Nanobody Edits Against a Phosphotransferase Enzyme Family Protein

The target is a phosphotransferase enzyme family protein from an unclassified Paenibacillus.

Target sequence: MSDVLSYGRTVGEISFALQQFESDSVDVAYPAIAFHDFYNLHSLSNQTKINEFLVCPPFEIDAEQIAVLQGYYECGFNRAPELNVLPKQMVHHDILVFNLLIDPQSREMSGVLDFDFAARDIRIWELSICLNHLLQHEDQTLTKVELFLDEYRKNMRLTRAEIDWIPYTMQLYYVSLLSIYIGQHLAGRNIASYFQLMLKQLMIRKEWMERNQHEFVEMLYSKCL

Starting nanobody, the first baseline: QVQLQESGGGLVQAGGSLRLSCAASGTIFNILTTGWYRQAPGKERELVASINIIGDTKYADSVKGRFTISRDNAKNTVYLQMNSLKPEDTAVYYCAVLVFFPGPRPRERTYWGQGTQVTVSS

Folding the sequences together gives this model.
Amino acid sequence: MSDVLSYGRTVGEISFALQQFESDSVDVAYPAIAFHDFYNLHSLSNQTKINEFLVCPPFEIDAEQIAVLQGYYECGFNRAPELNVLPKQMVHHDILVFNLLIDPQSREMSGVLDFDFAARDIRIWELSICLNHLLQHEDQTLTKVELFLDEYRKNMRLTRAEIDWIPYTMQLYYVSLLSIYIGQHLAGRNIASYFQLMLKQLMIRKEWMERNQHEFVEMLYSKCL
Amino acid sequence: QVQLQESGGGLVQAGGSLRLSCAASGTIFNILTTGWYRQAPGKERELVASINIIGDTKYADSVKGRFTISRDNAKNTVYLQMNSLKPEDTAVYYCAVLVFFPGPRPRERTYWGQGTQVTVSS
């Protein structure tokens, strides 16, 4: 549990620091993206190519899971304008164990690496990505979320509109990754196992939200408004 | 992280059979591949068999037709059924898992079990 507290604190601190880093006059500012803009995340995976992939996958994929994924593409595309108006800042997009420095003595997270995907985006992407990383453990409990948020909230507050969208952006994260992996497939990489894992994670997160979304959103209101 | 618990090793006569088990816990939802490796005294560790998340299997040539890898997803356990055992199969057998770390740049890390001894007497 101390690792969960340290992770929540680190994500909150990084998000706050990235918010302060932004300047309205910086010509060398990080690029802007919309991570929910699935058809533009990889140069090879436009809408036509993604649709072709899903209709005729290069490896066996469960037909029901494909249908669910297609639904996320359609709904996410149609609702993108609602997401695009949410508050923006610099977002790292890739805060996980591989990109965290840990002090060997204190075992505290002391820094973050790999800003290759850092861009100006709706700021709830950072929290949504990190909560997904938290919930990929065997014991997916709201207790872990609560501990994370108790530390995260020390540096960050969110609007109600942002909180209302977080359950959905947590699910869209996997669609965004799958879009990138389709592009990598088109560039000749073997992504079949990665695709299956992330599609499985999408299904798990969908089920988790079906069970927990009300309590999860109430927790977000209580801790992060 | 992933914790691995191996079992099923022991002493067996040539021609006999053993079944090794590897039970995984922790961050198990992101396991790409589970494999059995072995290391005999004075030799390098080698892949014996592996199974990935879509069910594809691989076997070392020396064990094809004799060993079978299988998975029980409900128990998060991978088995190695070893038939027609030979003295040259004597080794410490290790379970290993390849864990995927999600992100725009896919990353992988291997976690190892502590090993279980298999001894095949002539």
């Amino acid at each position: 549990m101390s690792d969960v507290l340290s992770y929540g604190r680190t994500v909150g601190e990084i998000s706050f620091a990235l918010q302060q880093f932004e300047s309205d006059s910086v010509d060398v500012a990080y690029p802007a993206i919309a991570f929910h803009d699935f058809y533009n995340l990889h140069s090879l995976s436009n809408q036509t190519k993604i649709n072709e992939f899903l209709v005729c996958p290069p490896f066996e994929i469960d037909a029901e899971q494909i249908a669910v994924l297609q639904g996320y593409y359609e709904c996410g595309f149609n609702r993108a304008p609602e997401l695009n108006v949410l508050p923006k800042q610099m977002v790292h997009h890739d805060i996980l164990v591989f990109n965290l420095l840990i002090d060997p003595q204190s075992r505290e997270m002391s820094g973050v690496l790999d800003f290759d995907f850092a861009a100006r985006d709706i700021r709830i992407w950072e929290l949504s990505i990190c909560l997904n990383h938290l919930l990929q453990h065997e014991d997916q409990t709201l207790t872990k979320v609560e501990l994370f948020l108790d530390e995260y909230r020390k540096n960050m507050r969110l609007t109600r509109a942002e909180i209302d969208w977080i359950p959905y952006t947590m699910q869209l994260y996997y669609v965004s990754l799958l879009s990138i992996y389709i592009g990598q497939h088109l560039a000749g990489r073997n992504i079949a196992s990665y695709f299956q894992l992330m599609l499985k994670q999408l299904m798990i997160r969908k089920e988790w939200m079906e069970r927990n979304q009300h309590e999860f959103v109430e927790m977000l209101y209580s801790k992060c408004l | 992280q992933v914790q691995l618990q191996e079992s099923g090793g022991g002493l067996v006569q040539a021609g006999g059979s053993l079944r090794l088990s590897c039970a995984a816990s922790g961050t198990i939802f992101n396991i790409l591949t589970t494999g059995w490796y072995r290391q005999a005294p004075g030799k390098e560790r080698e892949l014996v068999a592996s199974i990935n998340i879509i069910g594809d299997t691989k076997y070392a040539d020396s064990v094809k037709g004799r060993f079978t890898i299988s998975r029980d997803n409900a128990k998060n356990t991978v088995y190695l059924q070893m038939n027609s055992l030979k003295p040259e199969d004597t080794a410490v057998y290790y379970c290993a898992v390849l864990v995927f770390f999600p992100g725009p740049r896919p990353r992988e890390r291997t976690y190892w079990g502590q090993g279980t001894q298999v001894t095949v007497s002539s």

Every structure and binding outcome described here comes from computation, not from a laboratory measurement. Residues are numbered sequentially along each chain.

1. Round 1 makes three edits to the binder: F29L in the first binding loop (CDR1), and P106A and R107F in the third (CDR3). The trio is predicted to bind more weakly, so the baseline stays. Phe29 lies against the target's His137, Glu138 and Gln140; Leu29 touches Gln136 and His137 instead. Pro106 rests on the target's Tyr181 and Tyr194, but Ala106 only grazes Tyr181. Arg107 has a salt bridge with Asp94 and contacts Leu96 and Phe98, while Phe107 keeps just a light touch on the last two. Alanine's smaller size probably explains the thinner contact at 106, though the three effects can't be separated.

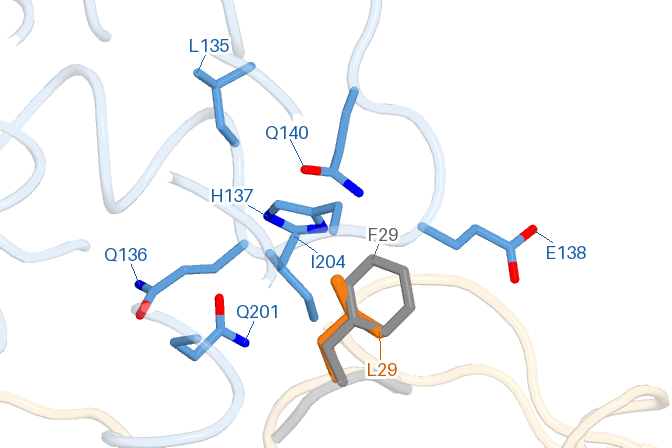
F29L in close-up, with the old side chain in gray, the new one in orange and target residues, including Gln136, His137 and Glu138, in blue. The close-ups each come from a single predicted structure, whose polar contacts are dashed; a bond that most other predictions lack is treated as absent in the text.

2. Round 2 pairs two CDR3 edits, P104H and P106G. Predicted affinity is lower, and the baseline is unchanged. His104 still contacts the target's Phe117, adds Phe35 and Ile180, and keeps the backbone hydrogen bond to Gln184. Gly106 gives up Tyr181 and Tyr194, though its backbone now bonds to Arg189. Elsewhere, the binder's Arg107 loses its salt bridge with Asp94. Glycine has no side chain to cover the two tyrosines, which may be part of the cost.

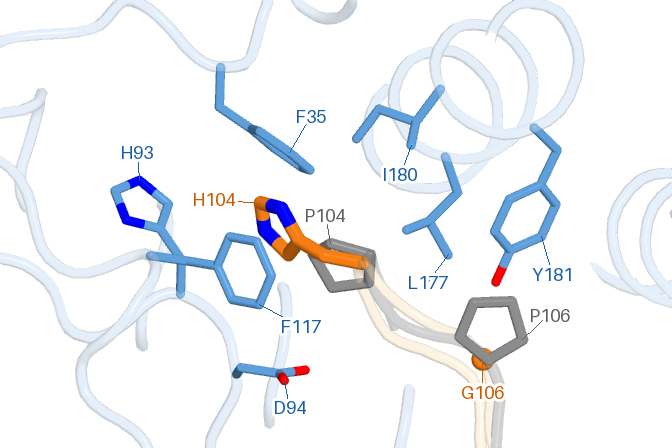
P104H and P106G in close-up, near target residues Phe35, Phe117, Ile180 and Tyr181.

3. Round 3 combines G26L and F29D in CDR1 with R107Y in CDR3. This version is predicted to bind much more weakly and is dropped. In the baseline, Gly26 makes backbone hydrogen bonds to the target's Glu138, Phe29 lies on His137, Glu138 and Gln140, and Arg107 pairs with Asp94. The model finds no placement of the edited binder that can be trusted, so no new contacts can be read. One possible factor is Asp29, which would bring a negative charge close to Glu138.

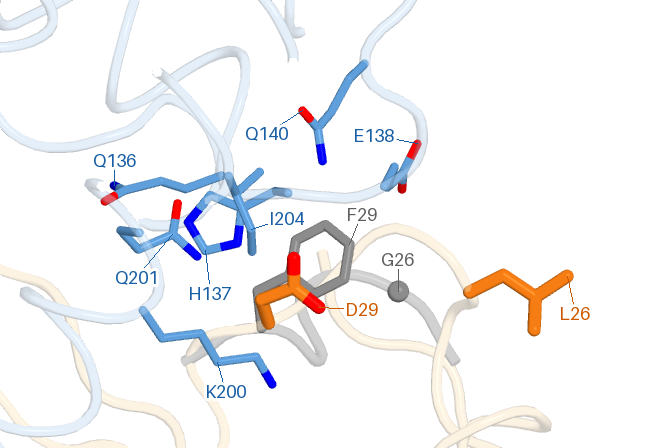
G26L and F29D in close-up, near target residues Gln136, His137, Glu138 and Gln140.

4. Round 4 makes one edit, F29S in CDR1. The binder is predicted to bind more tightly, and Ser29 joins the baseline. Phe29's contacts with the target's His137, Glu138 and Gln140 give way to a hydrogen bond from the serine side chain to the backbone of Gln136. Because the edit stands alone, the predicted gain belongs to it. A likely reason is that a small polar side chain suits this largely polar patch better than a greasy ring.

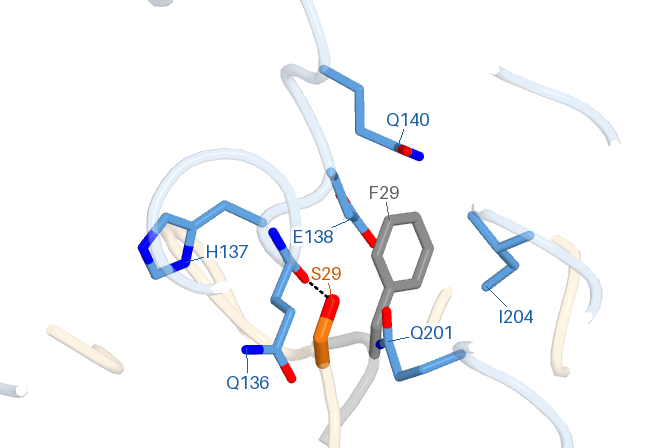
F29S in close-up, near target residues Gln136, His137, Glu138 and Gln140.

5. Round 5 changes three residues: I53F in the second binding loop (CDR2), and F100L and F101M in CDR3. Predicted affinity is higher, and all three edits are carried forward. Ile53 touches the target's Ser193 and Leu197; Phe53 reaches Gln196 as well. Leu100 keeps Tyr194 and Leu197 but lets go of Tyr181 and Met198. Met101 holds only Phe98, where Phe101 also covered Leu96 and Val97. Ser29 gains contact with Gln136. The larger ring at 53 may help by covering more of the helix, but this round doesn't isolate it.

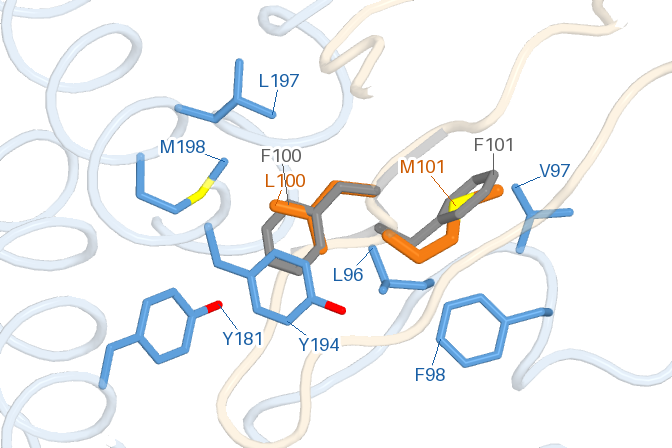
F100L and F101M in close-up, near target residues Phe98, Tyr181, Tyr194, Leu197 and Met198.

6. Round 6 joins I54L in CDR2 with R107Y in CDR3. The pair is predicted to bind more tightly than the baseline and replaces it. Leu54 makes the same faint contact with the target's Gln196 as Ile54 did. Arg107, by now paired with Asp114, gives up that salt bridge, and Tyr107 merely brushes Arg189. Meanwhile, the neighboring Pro106 gains both packing and a backbone hydrogen bond to Arg189. Those new contacts may outweigh the lost charge pair, though the share of each edit is unknown.

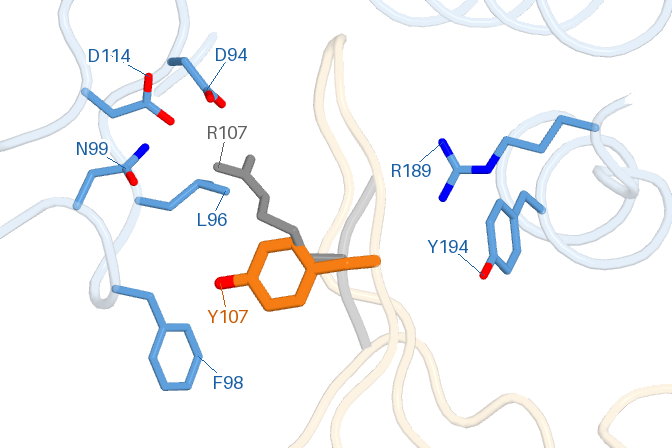
R107Y in close-up, near target residues Asp94, Asp114, Arg189 and Tyr194.

7. Round 7 tries N30Y in CDR1 with L100W and M101V in CDR3. Predicted affinity is much lower, so the baseline holds. There, Asn30 hydrogen-bonds to the target's Gln201, Leu100 sits against Tyr194, Leu197 and Met198, and Met101 has no lasting contact. With the edits, the binder's predicted position is too uncertain to interpret. Tyrosine and tryptophan are much bulkier than the residues they replace, and crowding is a plausible cause, but not one the model shows.

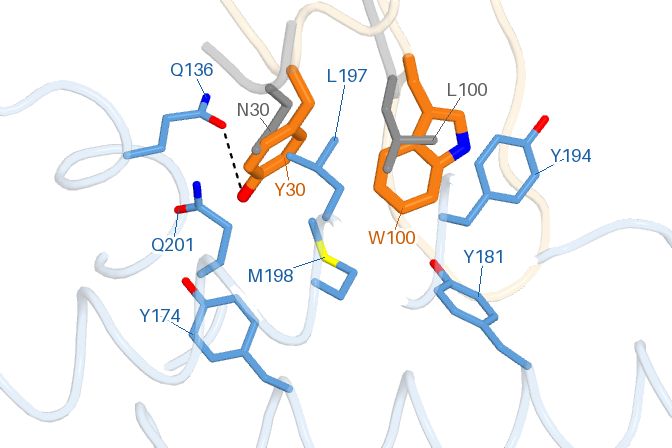
N30Y and L100W in close-up, near target residues Tyr194, Leu197, Met198 and Gln201.

8. Round 8 brings together N30Q in CDR1, L54R in CDR2 and Y111S in CDR3. The result is predicted to bind much more weakly and is set aside. Gln30 loses the hydrogen bond to the target's Gln201 and only skims Gln136 and Leu197. Arg54 touches Gln196 as faintly as Leu54 did, and position 111 has no lasting contact either way. The whole binder shifts, taking Ser29 off Gln136 and His137, and Pro104 off Asp94. Glutamine's extra length may misplace its polar end, but the contacts don't show which edit matters most.

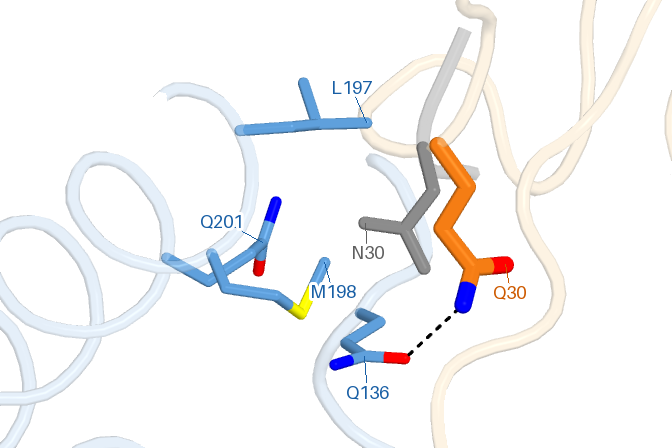
N30Q in close-up, near target residues Gln136, Leu197, Met198 and Gln201.

9. Round 9 makes two CDR3 edits, R105E and E108H. Together they are predicted to bind much more weakly, leaving the baseline in place. Arg105 forms a salt bridge with the target's Asp116 and lies on Phe117; Glu105 keeps only the Phe117 contact. Glu108 hydrogen-bonds to Tyr194 and packs against it, whereas His108 finds no lasting partner. The binder also shifts, and Ser29 leaves His137 while Pro104 leaves Asp94. Glutamate probably fares badly at 105 because its negative charge faces another one, Asp116.

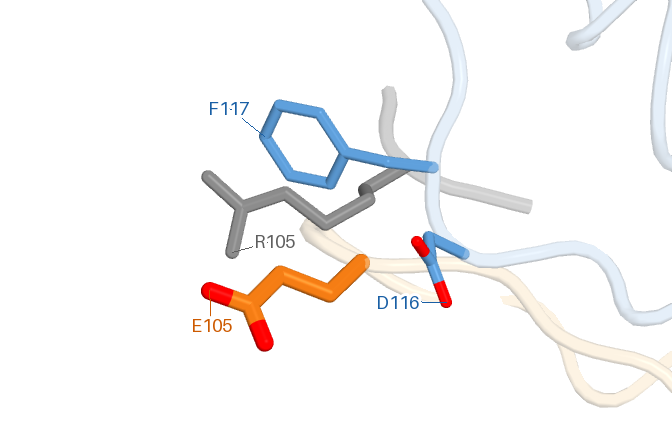
R105E in close-up, with the old binder laid onto the new pose, near target residues Asp116 and Phe117.

10. Round 10 pairs F53I in CDR2 with P104I in CDR3. Predicted affinity falls by a large margin, and neither edit is kept. Ile53 holds the target's Ser193 and Leu197 but loses Gln196. Ile104 stays on Phe117 and adds Phe35 and Ile180, yet gives up Asp94 and the backbone hydrogen bond to Gln184. Ser29 swaps its packing on Gln136 and His137 for hydrogen bonds to the Gln136 backbone and to Gln201. Leu54 settles more firmly on Gln196, and Leu100 loses Met198. Isoleucine's smaller size likely accounts for the reduced cover at 53.

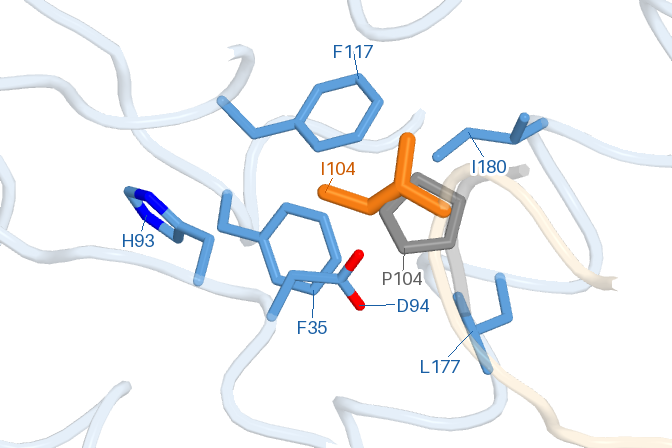
P104I in close-up, near target residues Phe35, Asp94, Phe117 and Ile180.

11. Round 11 edits L32R in CDR1 together with P102T and R105Y in CDR3. This trio is predicted to bind much more weakly, and the baseline stands. In that baseline, Leu32 nestles against the target's Ser193, Tyr194 and Leu197, Pro102 touches Met198, and Arg105 bridges to Asp116 while covering Phe117. No reliable position emerges for the edited binder, so its contacts are unknown. Tyrosine carries no positive charge to pair with Asp116, which may be one of several losses.

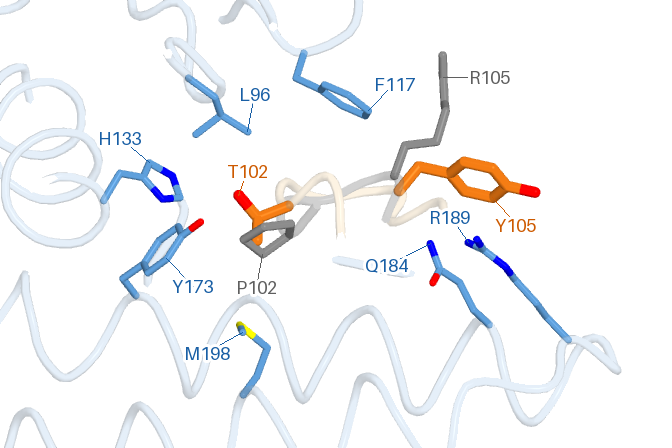
P102T and R105Y in close-up, near target residues Phe117, Gln184, Arg189 and Met198.

12. Round 12 combines I28T in CDR1 with L100F and R109E in CDR3. Predicted affinity is much lower, and the baseline remains. Thr28 keeps a faint touch on the target's Glu138 but not on His137. Phe100 actually adds Tyr181 to Leu100's contacts with Tyr194, Leu197 and Met198. Position 109 has no lasting contact before or after. Ser29 trades its packing on Gln136 and His137 for a hydrogen bond to the Gln136 backbone, and Asn30 loses Gln201. Contacts alone don't explain so large a drop; reversing the charge at 109, in a loop that faces several target aspartates, may contribute.

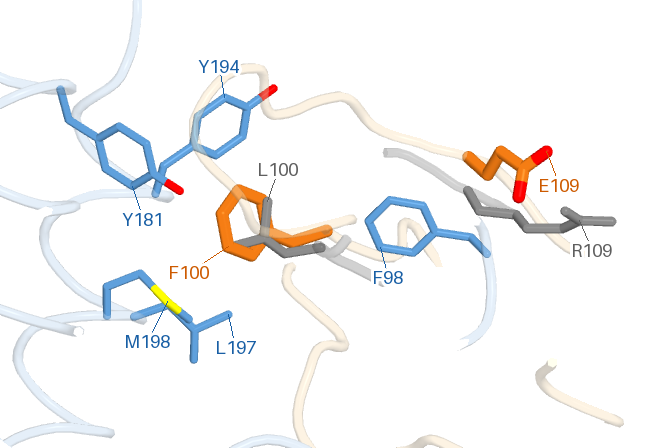
L100F and R109E in close-up, near target residues Phe98, Tyr181, Tyr194, Leu197 and Met198.

13. Round 13 makes a single CDR3 edit, G103K. It is predicted to bind much more weakly, so Gly103 stays. Locally the change looks attractive: Lys103 forms salt bridges with the target's Asp94 and Asp114, packs on Phe98 and keeps the backbone hydrogen bond to Tyr181. Gly26 and Ile28 also gain contacts with Glu138. In exchange, Ser29 loses His137, Asn30 loses Gln201 and Pro104 loses Asp94. Fitting a long side chain where there was none may disturb the rest of the interface, but the contacts don't settle it.

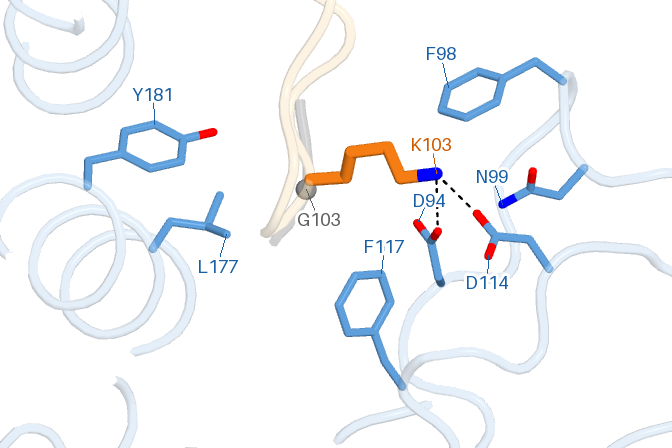
G103K in close-up, near target residues Asp94, Phe98, Asp114 and Tyr181.

14. Round 14 tests P106Y in CDR3 by itself. Predicted affinity drops sharply, and the baseline keeps its proline. Pro106 packs on the target's Tyr181, Arg189 and Tyr194, with a backbone hydrogen bond to Arg189. Tyr106 keeps both tyrosines and adds Gln184, but loses Arg189 entirely. Nearby, Pro104 exchanges Asp94 for Phe35. The bulkier side chain probably can't sit here without giving up the Arg189 contacts.

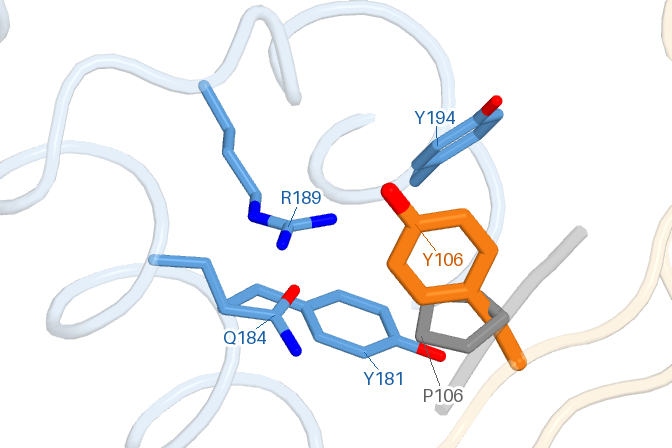
P106Y in close-up, near target residues Tyr181, Gln184, Arg189 and Tyr194.

15. Round 15 edits I28T in CDR1 with M101F and Y107R in CDR3. Predicted affinity is essentially unchanged, and the baseline is retained. Thr28 lightly touches the target's Gln136 and Glu138. Phe101 covers Leu96, Val97 and Phe98, where Met101 had no lasting contact, and Arg107 lies on Phe98 rather than brushing Arg189. Thr27 moves from His137 to Gln136. Ser29 gains hydrogen bonds to the Gln136 backbone and to Gln201 but leaves His137, and Leu100 loses Met198. Gains and losses may simply offset one another.

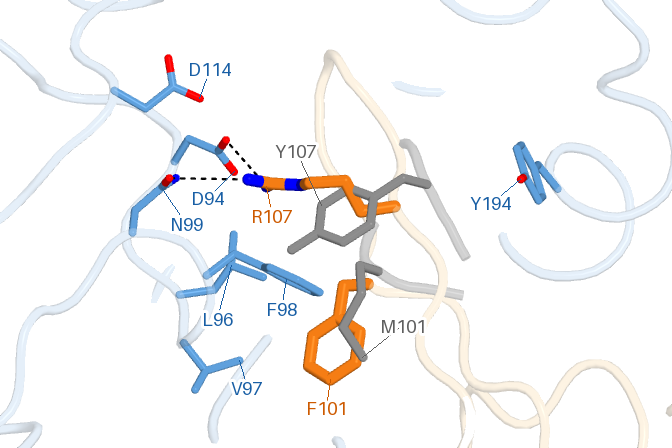
M101F and Y107R in close-up, near target residues Leu96, Val97, Phe98 and Asp114.

16. Round 16 makes one CDR2 edit, F53L. The binder is predicted to bind much more weakly, and Phe53 stays. Leu53 holds the target's Ser193 and Leu197 but loses Gln196. Thr27 gains Glu138, and Ser29 swaps packing on Gln136 for a hydrogen bond to its backbone. Leu100 loses Met198, and Pro104 loses Asp94. With no other edit involved, the drop points to the side chain at 53, where leucine is smaller than phenylalanine and lacks its aromatic ring.

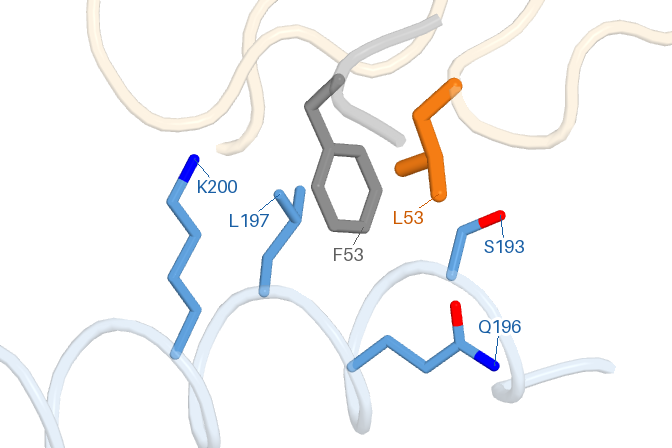
F53L in close-up, near target residues Ser193, Gln196 and Leu197.

The overall best is the design from round 6, which carries F29S, I53F, I54L, F100L, F101M and R107Y. It is predicted to bind much more tightly than the starting nanobody.

Final design: QVQLQESGGGLVQAGGSLRLSCAASGTISNILTTGWYRQAPGKERELVASINFLGDTKYADSVKGRFTISRDNAKNTVYLQMNSLKPEDTAVYYCAVLVLMPGPRPYERTYWGQGTQVTVSS

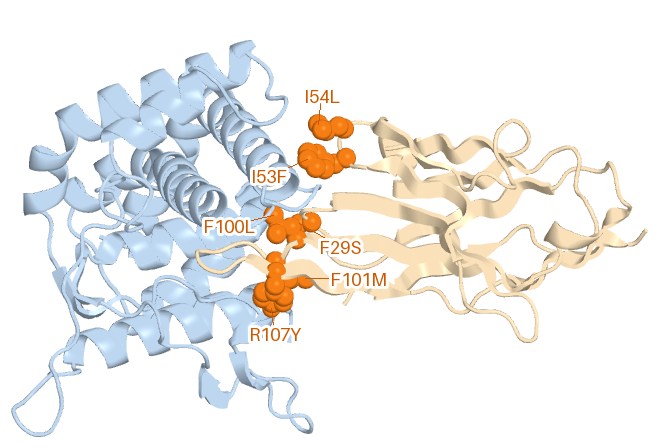
The whole final complex, with the target in pale blue, the binder in pale orange and the side chains that differ from the start as orange spheres.

What this target wants from a binder

The predictions favor a nonpolar surface against the target helix that carries Ser193, Tyr194, Gln196 and Leu197. Phe53 is the best-supported part of it: leucine alone costs much predicted affinity, and isoleucine appears in a losing pair. Leu32 and Leu100 complete this surface, though their replacements were tested only alongside other edits.

Near Gln136 and His137, the predictions favor a small polar residue, with serine at 29 clearly ahead of phenylalanine. Asn30, which bonds to Gln201, also seems worth keeping, with less certainty.

In CDR3, an arginine at 105 suits Asp116 and Phe117, and Glu108 suits Tyr194. Both were replaced only in groups, so their separate value is unproven. Pro106 has firmer support: alanine, glycine and tyrosine all accompany weaker predicted binding, and tyrosine does so alone. Gly103 should stay small, since lysine fails there despite its new salt bridges. Pro104 is best left alone, on weaker evidence.

Positions 101 and 107 look more forgiving. Methionine or phenylalanine at 101, and tyrosine or arginine at 107, appear in designs of similar predicted affinity, so a salt bridge from 107 does not seem essential.

What to avoid, then, is negative charge facing the target's aspartates, added bulk at 103 or 106, and a smaller side chain at 53. A new contact is not enough by itself: several edits gain one and are still predicted to bind much more weakly.